The target was the PqqD family protein from [Ruminococcus] lactaris.

Target sequence (residues unprefixed): MKIKEGYILDEIGDQKVAISLKCGENDFSEMIKLNEIGAFLWEKLSEDIEEEKLVEAVTEAYDIDSATARKDIRSFTETLEKNGILER

Starting antibody Fv (heavy chain H:, light chain L:, each numbered sequentially): VH: QVQLQQSGPRLVRPSQTLSLTCAISGDSITAGYNSWSWIRQSPSRGLEWLGRTQVFLLQINKYAVSVESRITVNPDTSRNQFTLQLNSVTPEDTALYYCARRVEGSYGVPKGEYWGQGTLVTVSS VL: QSALTQPASVSGSPGQSITISCTGTSSDVGNLDSVHWYQQHPDKAPKVLLYEVSKRASGVSSRFSGSKSGNTASLTISGLQAEDQADYHCQSDLPGGIWVFGGGTKLTVL

Backbone model:
Amino acid sequence: MKIKEGYILDEIGDQKVAISLKCGENDFSEMIKLNEIGAFLWEKLSEDIEEEKLVEAVTEAYDIDSATARKDIRSFTETLEKNGILER
Amino acid sequence: QVQLQQSGPRLVRPSQTLSLTCAISGDSITAGYNSWSWIRQSPSRGLEWLGRTQVFLLQINKYAVSVESRITVNPDTSRNQFTLQLNSVTPEDTALYYCARRVEGSYGVPKGEYWGQGTLVTVSS
Amino acid sequence: QSALTQPASVSGSPGQSITISCTGTSSDVGNLDSVHWYQQHPDKAPKVLLYEVSKRASGVSSRFSGSKSGNTASLTISGLQAEDQADYHCQSDLPGGIWVFGGGTKLTVL
């Protein structure tokens, strides 16, 4: 799974953001605000990656157990998919 | 138990901004799988979804095309609430406004949906 | 956004069965399972009655059932009771997380 083409990750002030470079059928606000973990996941999803590898990356970078990481990652990726941002 | 409590002015003059607040208790606005919507109801248009915010590791907003040039939905995580701002209102924006929470995704069973009590907003001179 | 088409009103007698239709297109009804039904009593917020075409929300009587054929979803109420008198709305979740409502149907129990 990976994020669709046409987004860039940037920072405005102290806020991490993903910015859409194109208009689509599911055109939502041009800017997606991300917290630290959200930006970490976004960056990993810039290339095709399996859910298990995302869980491993999160548990290695942060003090969080695999069950909690998997739940948070699924919520994040399902949110992206529902909003037309993620391709499986 | 999740509860949504609405507040805001009931009378707004044309060309002004309509602002409503939905306060959340029993859950966090940042809890995963939640989307937080504004819906309005009028006799002529029925139920009309206006937009939503999702706030978990990211903030994503979606708005109905009919209002997207005038609407903003803002989460306020420190106060556990979200707001509707609708700019440049006309009498056609007179409606009963609801906030709503929906549980999304594969983790939620059974799906939970909660609506606020409703706020009748009149746009008139 | 374009509304889903519902009859403006339906009536029935206690004990009868009635059906309320919700018609859209292949892109907002026919190809989707995310069609829901709300019940709204006077001066109350809508409540989810059925979700995903035919699944009953918690505490909803088995007298309420749902189906979909082609571009039309249907809500059937069997054994009509006085408290079933309400407004009924269909709603579809479109791709991108957009909600579309039907125009609503006023059910009168005579």

All structures and binding effects described here were computed, and none was measured.

The first candidate combined H:p.Leu58Tyr, H:p.Gln59Trp and H:p.Ser106His. In CDR-H2, H:Leu58 had rested against the target's Ile32, Leu34, Phe76 and Leu80, and H:Gln59 had paired backbones with Lys33. In CDR-H3, H:Ser106 had grazed Glu78. The variant was predicted to be a far worse binder than the starting design. No reliable pose emerged, so crowding by the larger rings was only a guess.

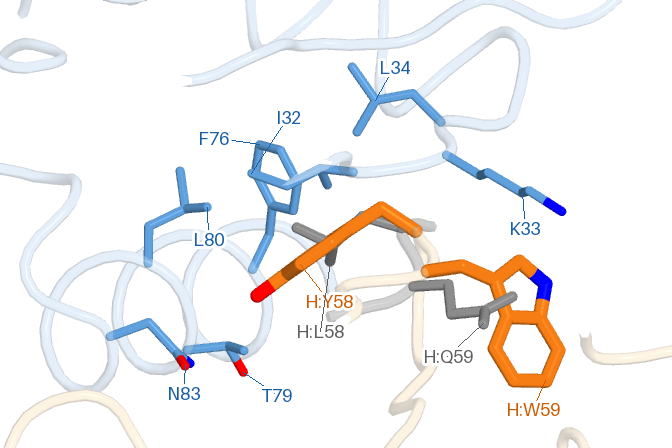
H:p.Leu58Tyr and H:p.Gln59Trp, with old side chains gray, new ones orange and target residues, including Ile32, Lys33, Leu34 and Phe76, blue. These views use one predicted model apiece and draw its polar contacts as dashes; the description keeps to bonds found in a majority of the models.

Next came H:p.Phe56His, H:p.Leu57Tyr and H:p.Ile60Ser, all in CDR-H2. H:Phe56 had lain against Asp72 and Ser75, and H:Ile60 against Asn83, while H:Leu57 had touched Ile37 and Phe76 and paired backbones with Asn35. Computed binding was much weaker than that of the starting design. The complex could not be modelled confidently, and no single mutation could be blamed.

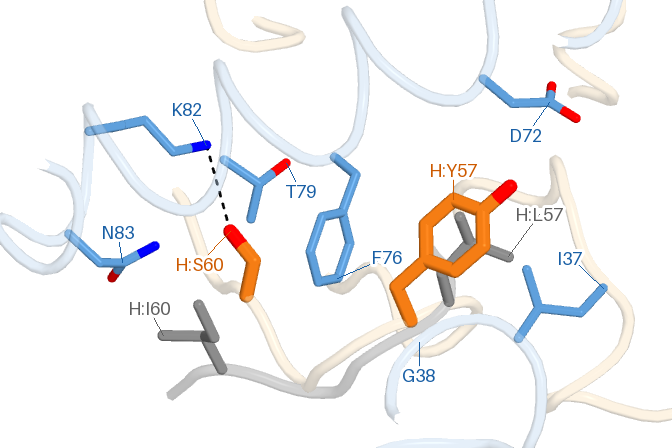
H:p.Leu57Tyr and H:p.Ile60Ser with target Ile37, Phe76 and Asn83.

H:p.Phe56Tyr alone added a hydroxyl to the ring that had met Asp72 and Ser75. The predicted interface was plausibly less stable. The site may have had little room for the hydroxyl, but there was no trustworthy pose to show this.

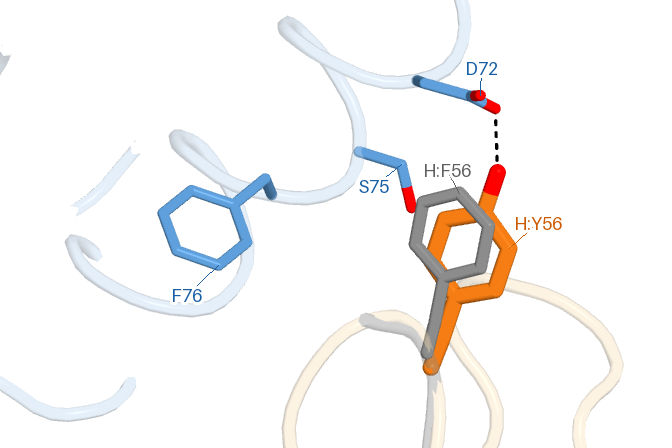
H:p.Phe56Tyr with target Asp72, Ser75 and Phe76.

H:p.Leu58Ala trimmed the side chain that had contacted Ile32, Leu34, Phe76 and Leu80. The result was a large predicted gain in binding, and this became the best design so far. Alanine only brushed Ile32, Lys33, Leu34 and Phe76. Leucine had probably been too bulky for a position whose neighbours both hydrogen-bonded to the target's backbone, since even a hydrophobic patch can be overfilled.

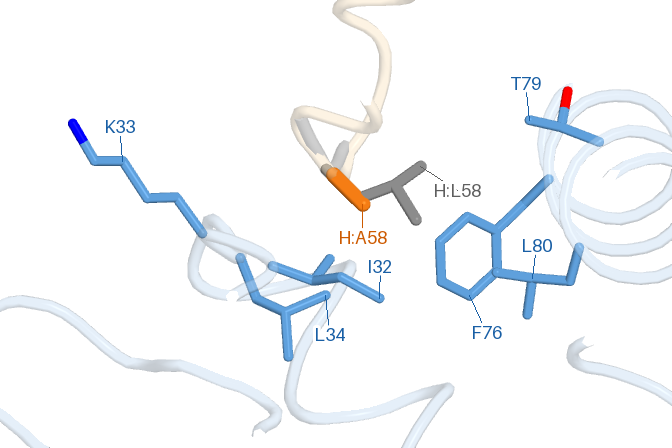
H:p.Leu58Ala with target Ile32, Leu34, Phe76 and Leu80.

With H:Ala58 carried forward, H:p.Tyr33Asn replaced a CDR-H1 residue that had leaned on Ser75 and hydrogen-bonded to it through its own backbone. The variant was modelled to be about as good a binder as the best design so far and was not kept. Asparagine retained the backbone bond and added a side-chain bond to Ser75, perhaps offsetting the lost packing. Framework H:Lys62 also gained a salt bridge to Glu30.

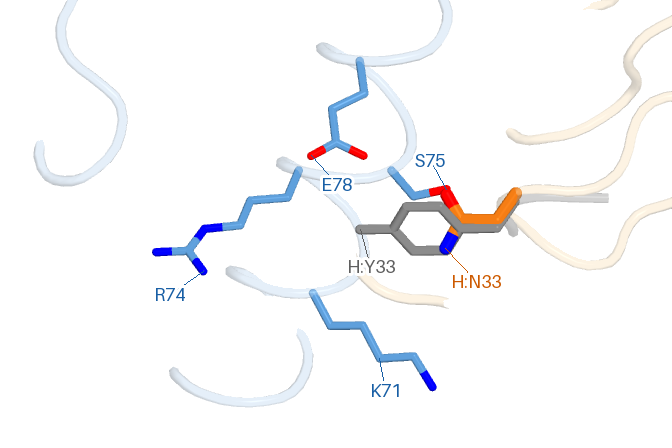
H:p.Tyr33Asn with target Arg74, Ser75 and Glu78.

Another candidate joined H:p.Tyr33Arg, H:p.Glu104Asp and H:p.Tyr107Gly. The old residues had, respectively, contacted Ser75, formed a salt bridge with Lys82 and rested on Lys71. Predicted binding was on par with that of the best design so far, which stayed in place. H:Arg33 held Ser75 and paired with Glu78, H:Asp104 kept the bridge to Lys82, and H:Gly107 made no lasting contact. Gains and losses may have cancelled.

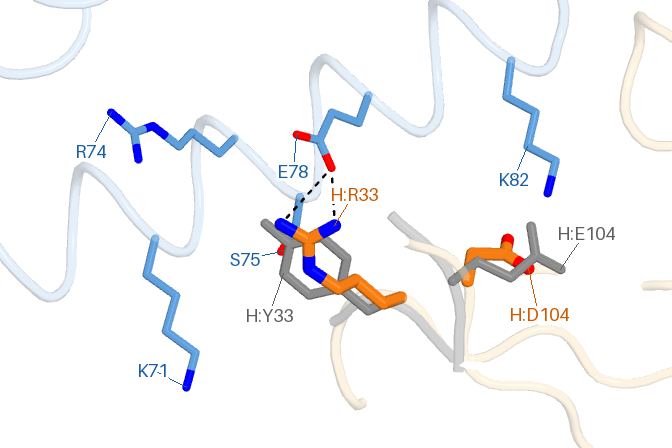
H:p.Tyr33Arg and H:p.Glu104Asp with target Ser75, Glu78 and Lys82.

H:p.Gly105Leu, H:p.Tyr107His and L:p.Asp93Thr followed. H:Gly105 had skimmed Glu78, H:Tyr107 had lain on Lys71, and L:Asp93 in CDR-L3 had just reached Lys82. The modelled interface was plausibly far less stable. The H:Leu105 backbone bonded to Lys82, but the other new residues made no steady contact, and H:Glu104 lost its salt bridge. Depriving Lys82 of acidic partners was a likely cost.

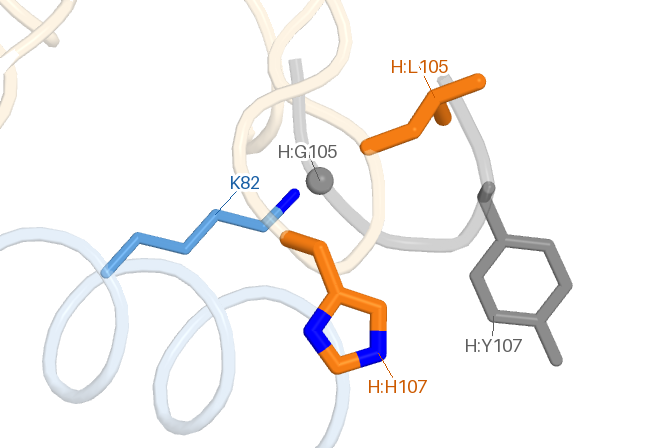
H:p.Tyr107His and H:p.Gly105Leu with target Lys82, the old binder laid onto the new pose.

H:p.Gln59Glu, H:p.Tyr107Glu and L:p.Ser34Asp each added negative charge. H:Gln59 had paired backbones with Lys33, H:Tyr107 had touched Lys71, and L:Ser34 in CDR-L1 had lacked a steady target partner. The result was a computed gain in binding, and all three mutations entered the best design so far. H:Glu59 kept its backbone bond and also packed against Lys33, H:Glu107 formed a salt bridge with Arg74, and L:Asp34 remained unengaged. Acids probably suited this lysine- and arginine-bearing surface, although no mutation could be credited alone, and H:Arg102 now sat near the like-charged Lys82.

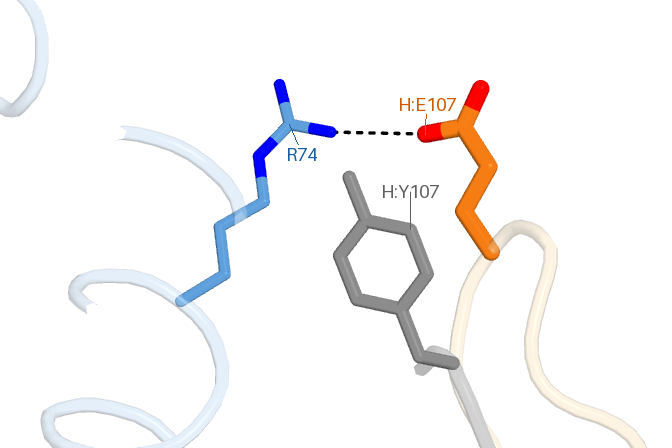
H:p.Tyr107Glu with target Arg74, the old binder laid onto the new pose.

The next candidate carried H:p.Gln54Ser, H:p.Ala58Val and H:p.Ser106Asn. H:Gln54 had touched Thr79 and hydrogen-bonded to Asn83, H:Ala58 had settled against Phe76, and H:Ser106 had grazed Glu78. The variant was predicted to be a far worse binder than the best design so far. H:Ser54 lost the Asn83 bond, H:Val58 pressed on Leu34 and Phe76, and H:Asn106 remained marginal. A salt bridge from L:Asp93 to Lys82 also disappeared. Shorter reach at H:54, renewed crowding at H:58, or both could have been responsible.

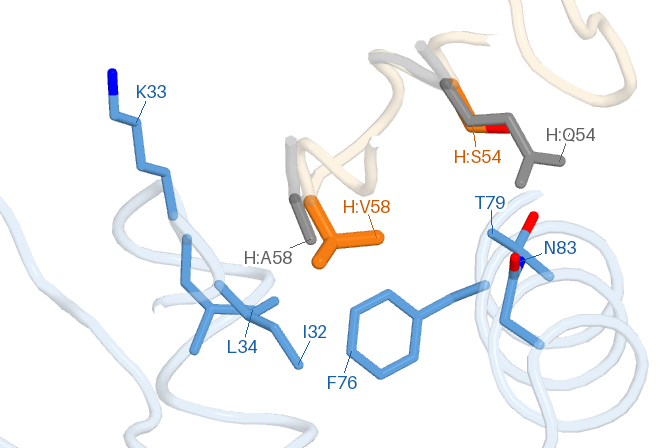
H:p.Ala58Val and H:p.Gln54Ser with target Leu34, Phe76, Thr79 and Asn83.

H:p.Glu104Asp alone shortened the acid that had packed against Lys82 and paired with its charge. The result was approximate parity in predicted binding, so glutamate stayed. Aspartate lost the packing but kept the salt bridge, and H:Arg102 was no longer close to Lys82. Charge seemed to matter more than length here.

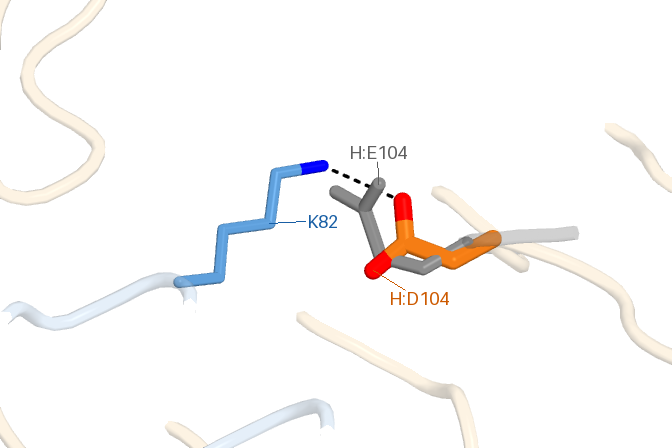
H:p.Glu104Asp with target Lys82.

H:p.Leu57Gly removed the side chain that had nestled against Ile37 and Phe76. The computed interface was plausibly less stable. The backbone bond to Asn35 survived without the packing, suggesting that leucine's hydrophobic contact contributed in its own right.

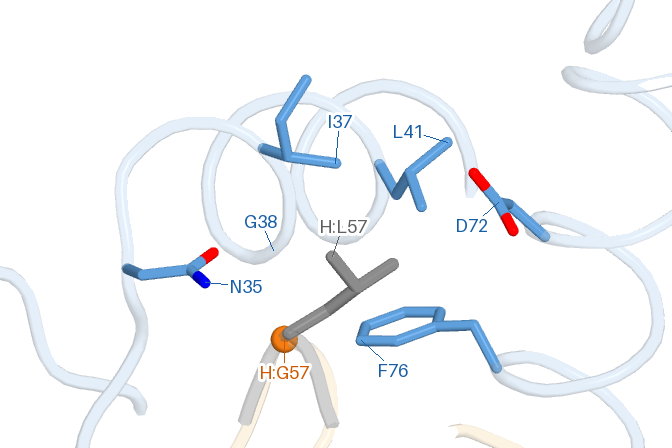
H:p.Leu57Gly with target Asn35, Ile37 and Phe76.

H:p.Tyr33Arg, H:p.Glu59Gln and H:p.Val103Thr came together. H:Tyr33 had held Ser75, H:Glu59 had engaged Lys33, and H:Val103 had made no persistent target contact. Modelled binding came out about level, and the mutations were set aside. H:Arg33 again bridged to Glu78, H:Gln59 kept only the backbone bond, and H:Thr103 stayed unengaged. H:Glu107 lost its bridge to Arg74, a loss perhaps balanced by the new pairing and by H:Arg102 parting from Lys82.

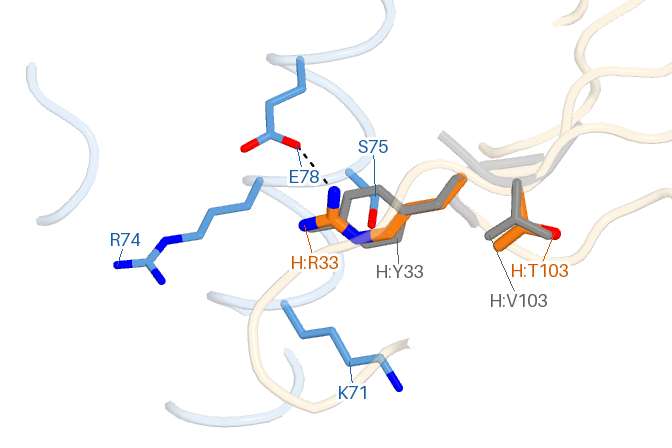
H:p.Tyr33Arg and H:p.Val103Thr with target Arg74, Ser75 and Glu78.

A further candidate combined H:p.Gln54Asn, H:p.Phe56Arg and L:p.Gly96Asn. H:Gln54 had met Thr79 and Asn83, H:Phe56 had covered Asp72 and Ser75, and L:Gly96 had brushed Lys82, Asn83 and Gly84. The variant was expected to be a worse binder than the best design so far. H:Asn54 preserved its contacts, L:Asn96 stayed peripheral, and H:Arg56 formed a salt bridge with Asp72. However, H:Tyr33 lost its hydrogen bonds to Ser75 and H:Leu57 left Ile37, so the charge pair may have been a poor trade for the ring's fit.

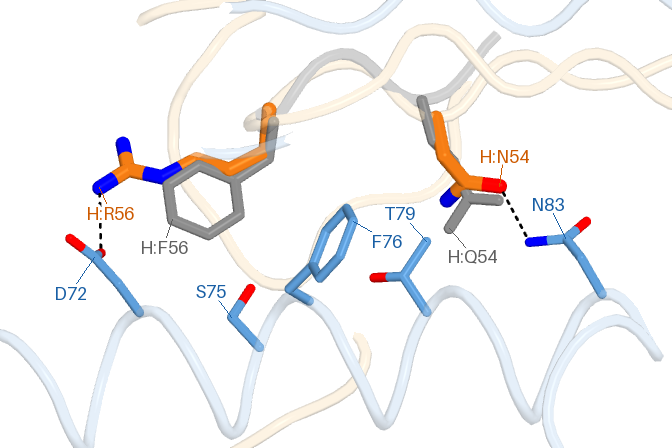
H:p.Phe56Arg and H:p.Gln54Asn with target Asp72, Ser75, Thr79 and Asn83.

H:p.Gly112Ser altered a CDR-H3 position that had no regular contact with the target. Computed binding was on par with that of the best design so far, and glycine was retained. Serine made no steady contact either, which probably explained the tolerance, although L:Asp93 lost its bridge to Lys82 and H:Arg102 moved clear of that lysine.

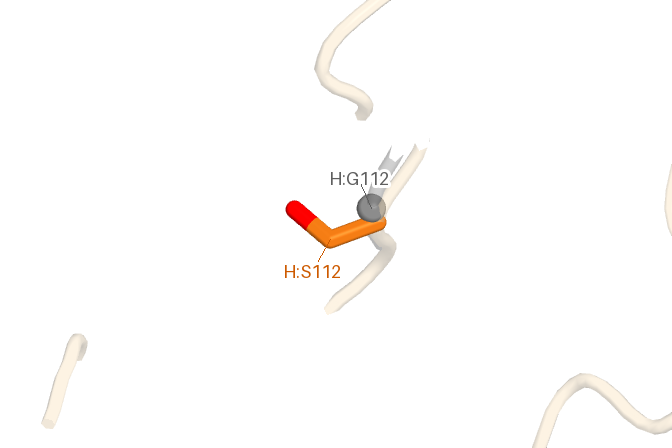
H:p.Gly112Ser, with no target residue close enough to be drawn.

H:p.Arg52His, H:p.Phe56Val and H:p.Glu59Gln all fell in CDR-H2. H:Arg52 had hydrogen-bonded to Asn83, H:Phe56 had rested on Asp72 and Ser75, and H:Glu59 had held Lys33. The predicted interface was plausibly much less stable. H:His52 lost Asn83, H:Val56 touched Ser75 and Phe76, and H:Gln59 kept the Lys33 contacts. H:Tyr33 gained packing on Glu78 and Thr79 but lost its Ser75 hydrogen bonds. The shorter side chains at H:52 and H:56 were the likelier causes.

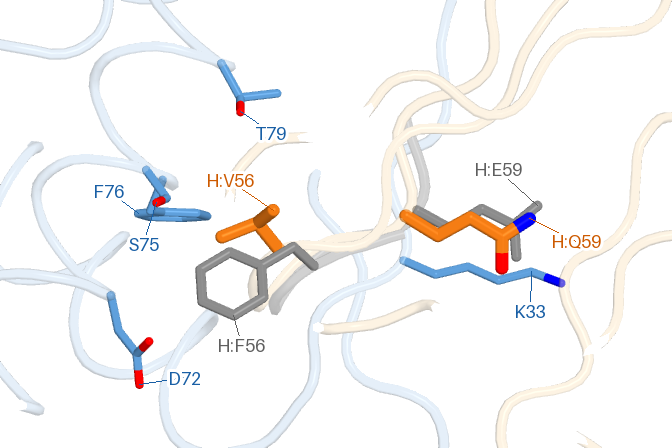
H:p.Phe56Val and H:p.Glu59Gln with target Lys33, Asp72, Ser75 and Phe76.

H:p.Leu57Ser put a small polar residue where leucine had touched Ile37 and Phe76 and paired backbones with Asn35. The result was a large loss in predicted binding. Serine still met Phe76, but the Asn35 bond vanished, the pose shifted and H:Tyr33 let go of Ser75. A hydroxyl in this oily patch was probably more disruptive than the gap left by glycine.

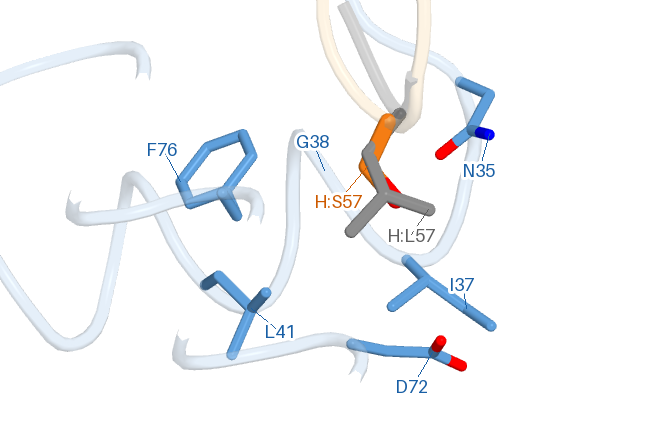
H:p.Leu57Ser with target Asn35, Ile37 and Phe76.

H:p.Ile60Phe enlarged a residue that had sat against Asn83 and Ile85. The variant was modelled to be a far worse binder than the best design so far. The ring reached Ile32, Phe76, Thr79, Leu80 and Ile85, while H:Gln54 lost its packing on Thr79 and H:Lys62 its packing on Asn83. It apparently wedged in at its neighbours' expense.

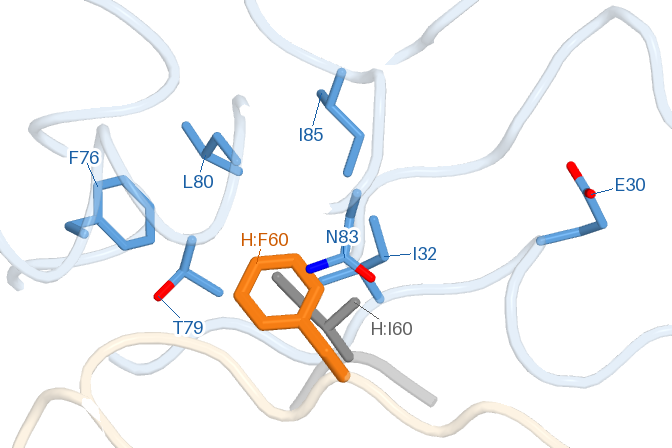
H:p.Ile60Phe with target Ile32, Phe76, Thr79, Leu80 and Ile85.

The best design overall carried H:p.Leu58Ala, H:p.Gln59Glu, H:p.Tyr107Glu and L:p.Ser34Asp. Its interface was modelled confidently, and it was predicted to bind far better than the start.

Final sequence: VH: QVQLQQSGPRLVRPSQTLSLTCAISGDSITAGYNSWSWIRQSPSRGLEWLGRTQVFLAEINKYAVSVESRITVNPDTSRNQFTLQLNSVTPEDTALYYCARRVEGSEGVPKGEYWGQGTLVTVSS VL: QSALTQPASVSGSPGQSITISCTGTSSDVGNLDDVHWYQQHPDKAPKVLLYEVSKRASGVSSRFSGSKSGNTASLTISGLQAEDQADYHCQSDLPGGIWVFGGGTKLTVL

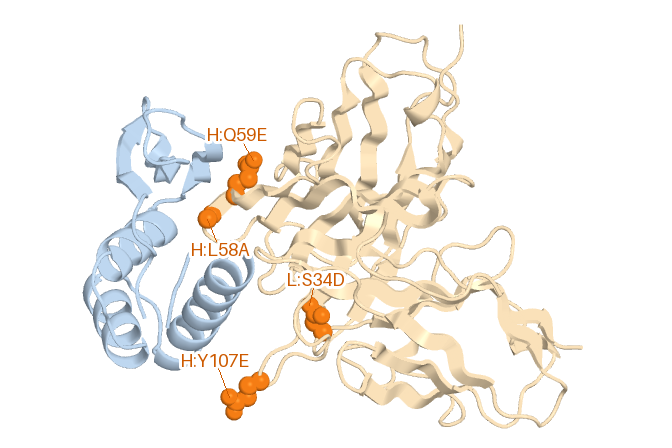
The whole final complex, with the target pale blue, the binder pale orange and side chains that differ from the start as orange spheres.

The predictions favored an interface carried by CDR-H2, with the backbones of H:57 and H:59 bonded to the target's Asn35 and Lys33. They preferred phenylalanine at H:56, hydrophobic leucine at H:57, small alanine at H:58 and isoleucine at H:60, with polar side chains at H:52 and H:54 long enough to reach Asn83. Around this core they favored acids near Lys82, at H:104 and L:93, and, as a group, at H:59, H:107 and L:34. H:33 accepted several residues able to hydrogen-bond to Ser75. The predictions argued against added bulk at H:58 or H:60, small or polar residues at H:57, replacing the H:56 ring and leaving Lys82 without an acidic partner.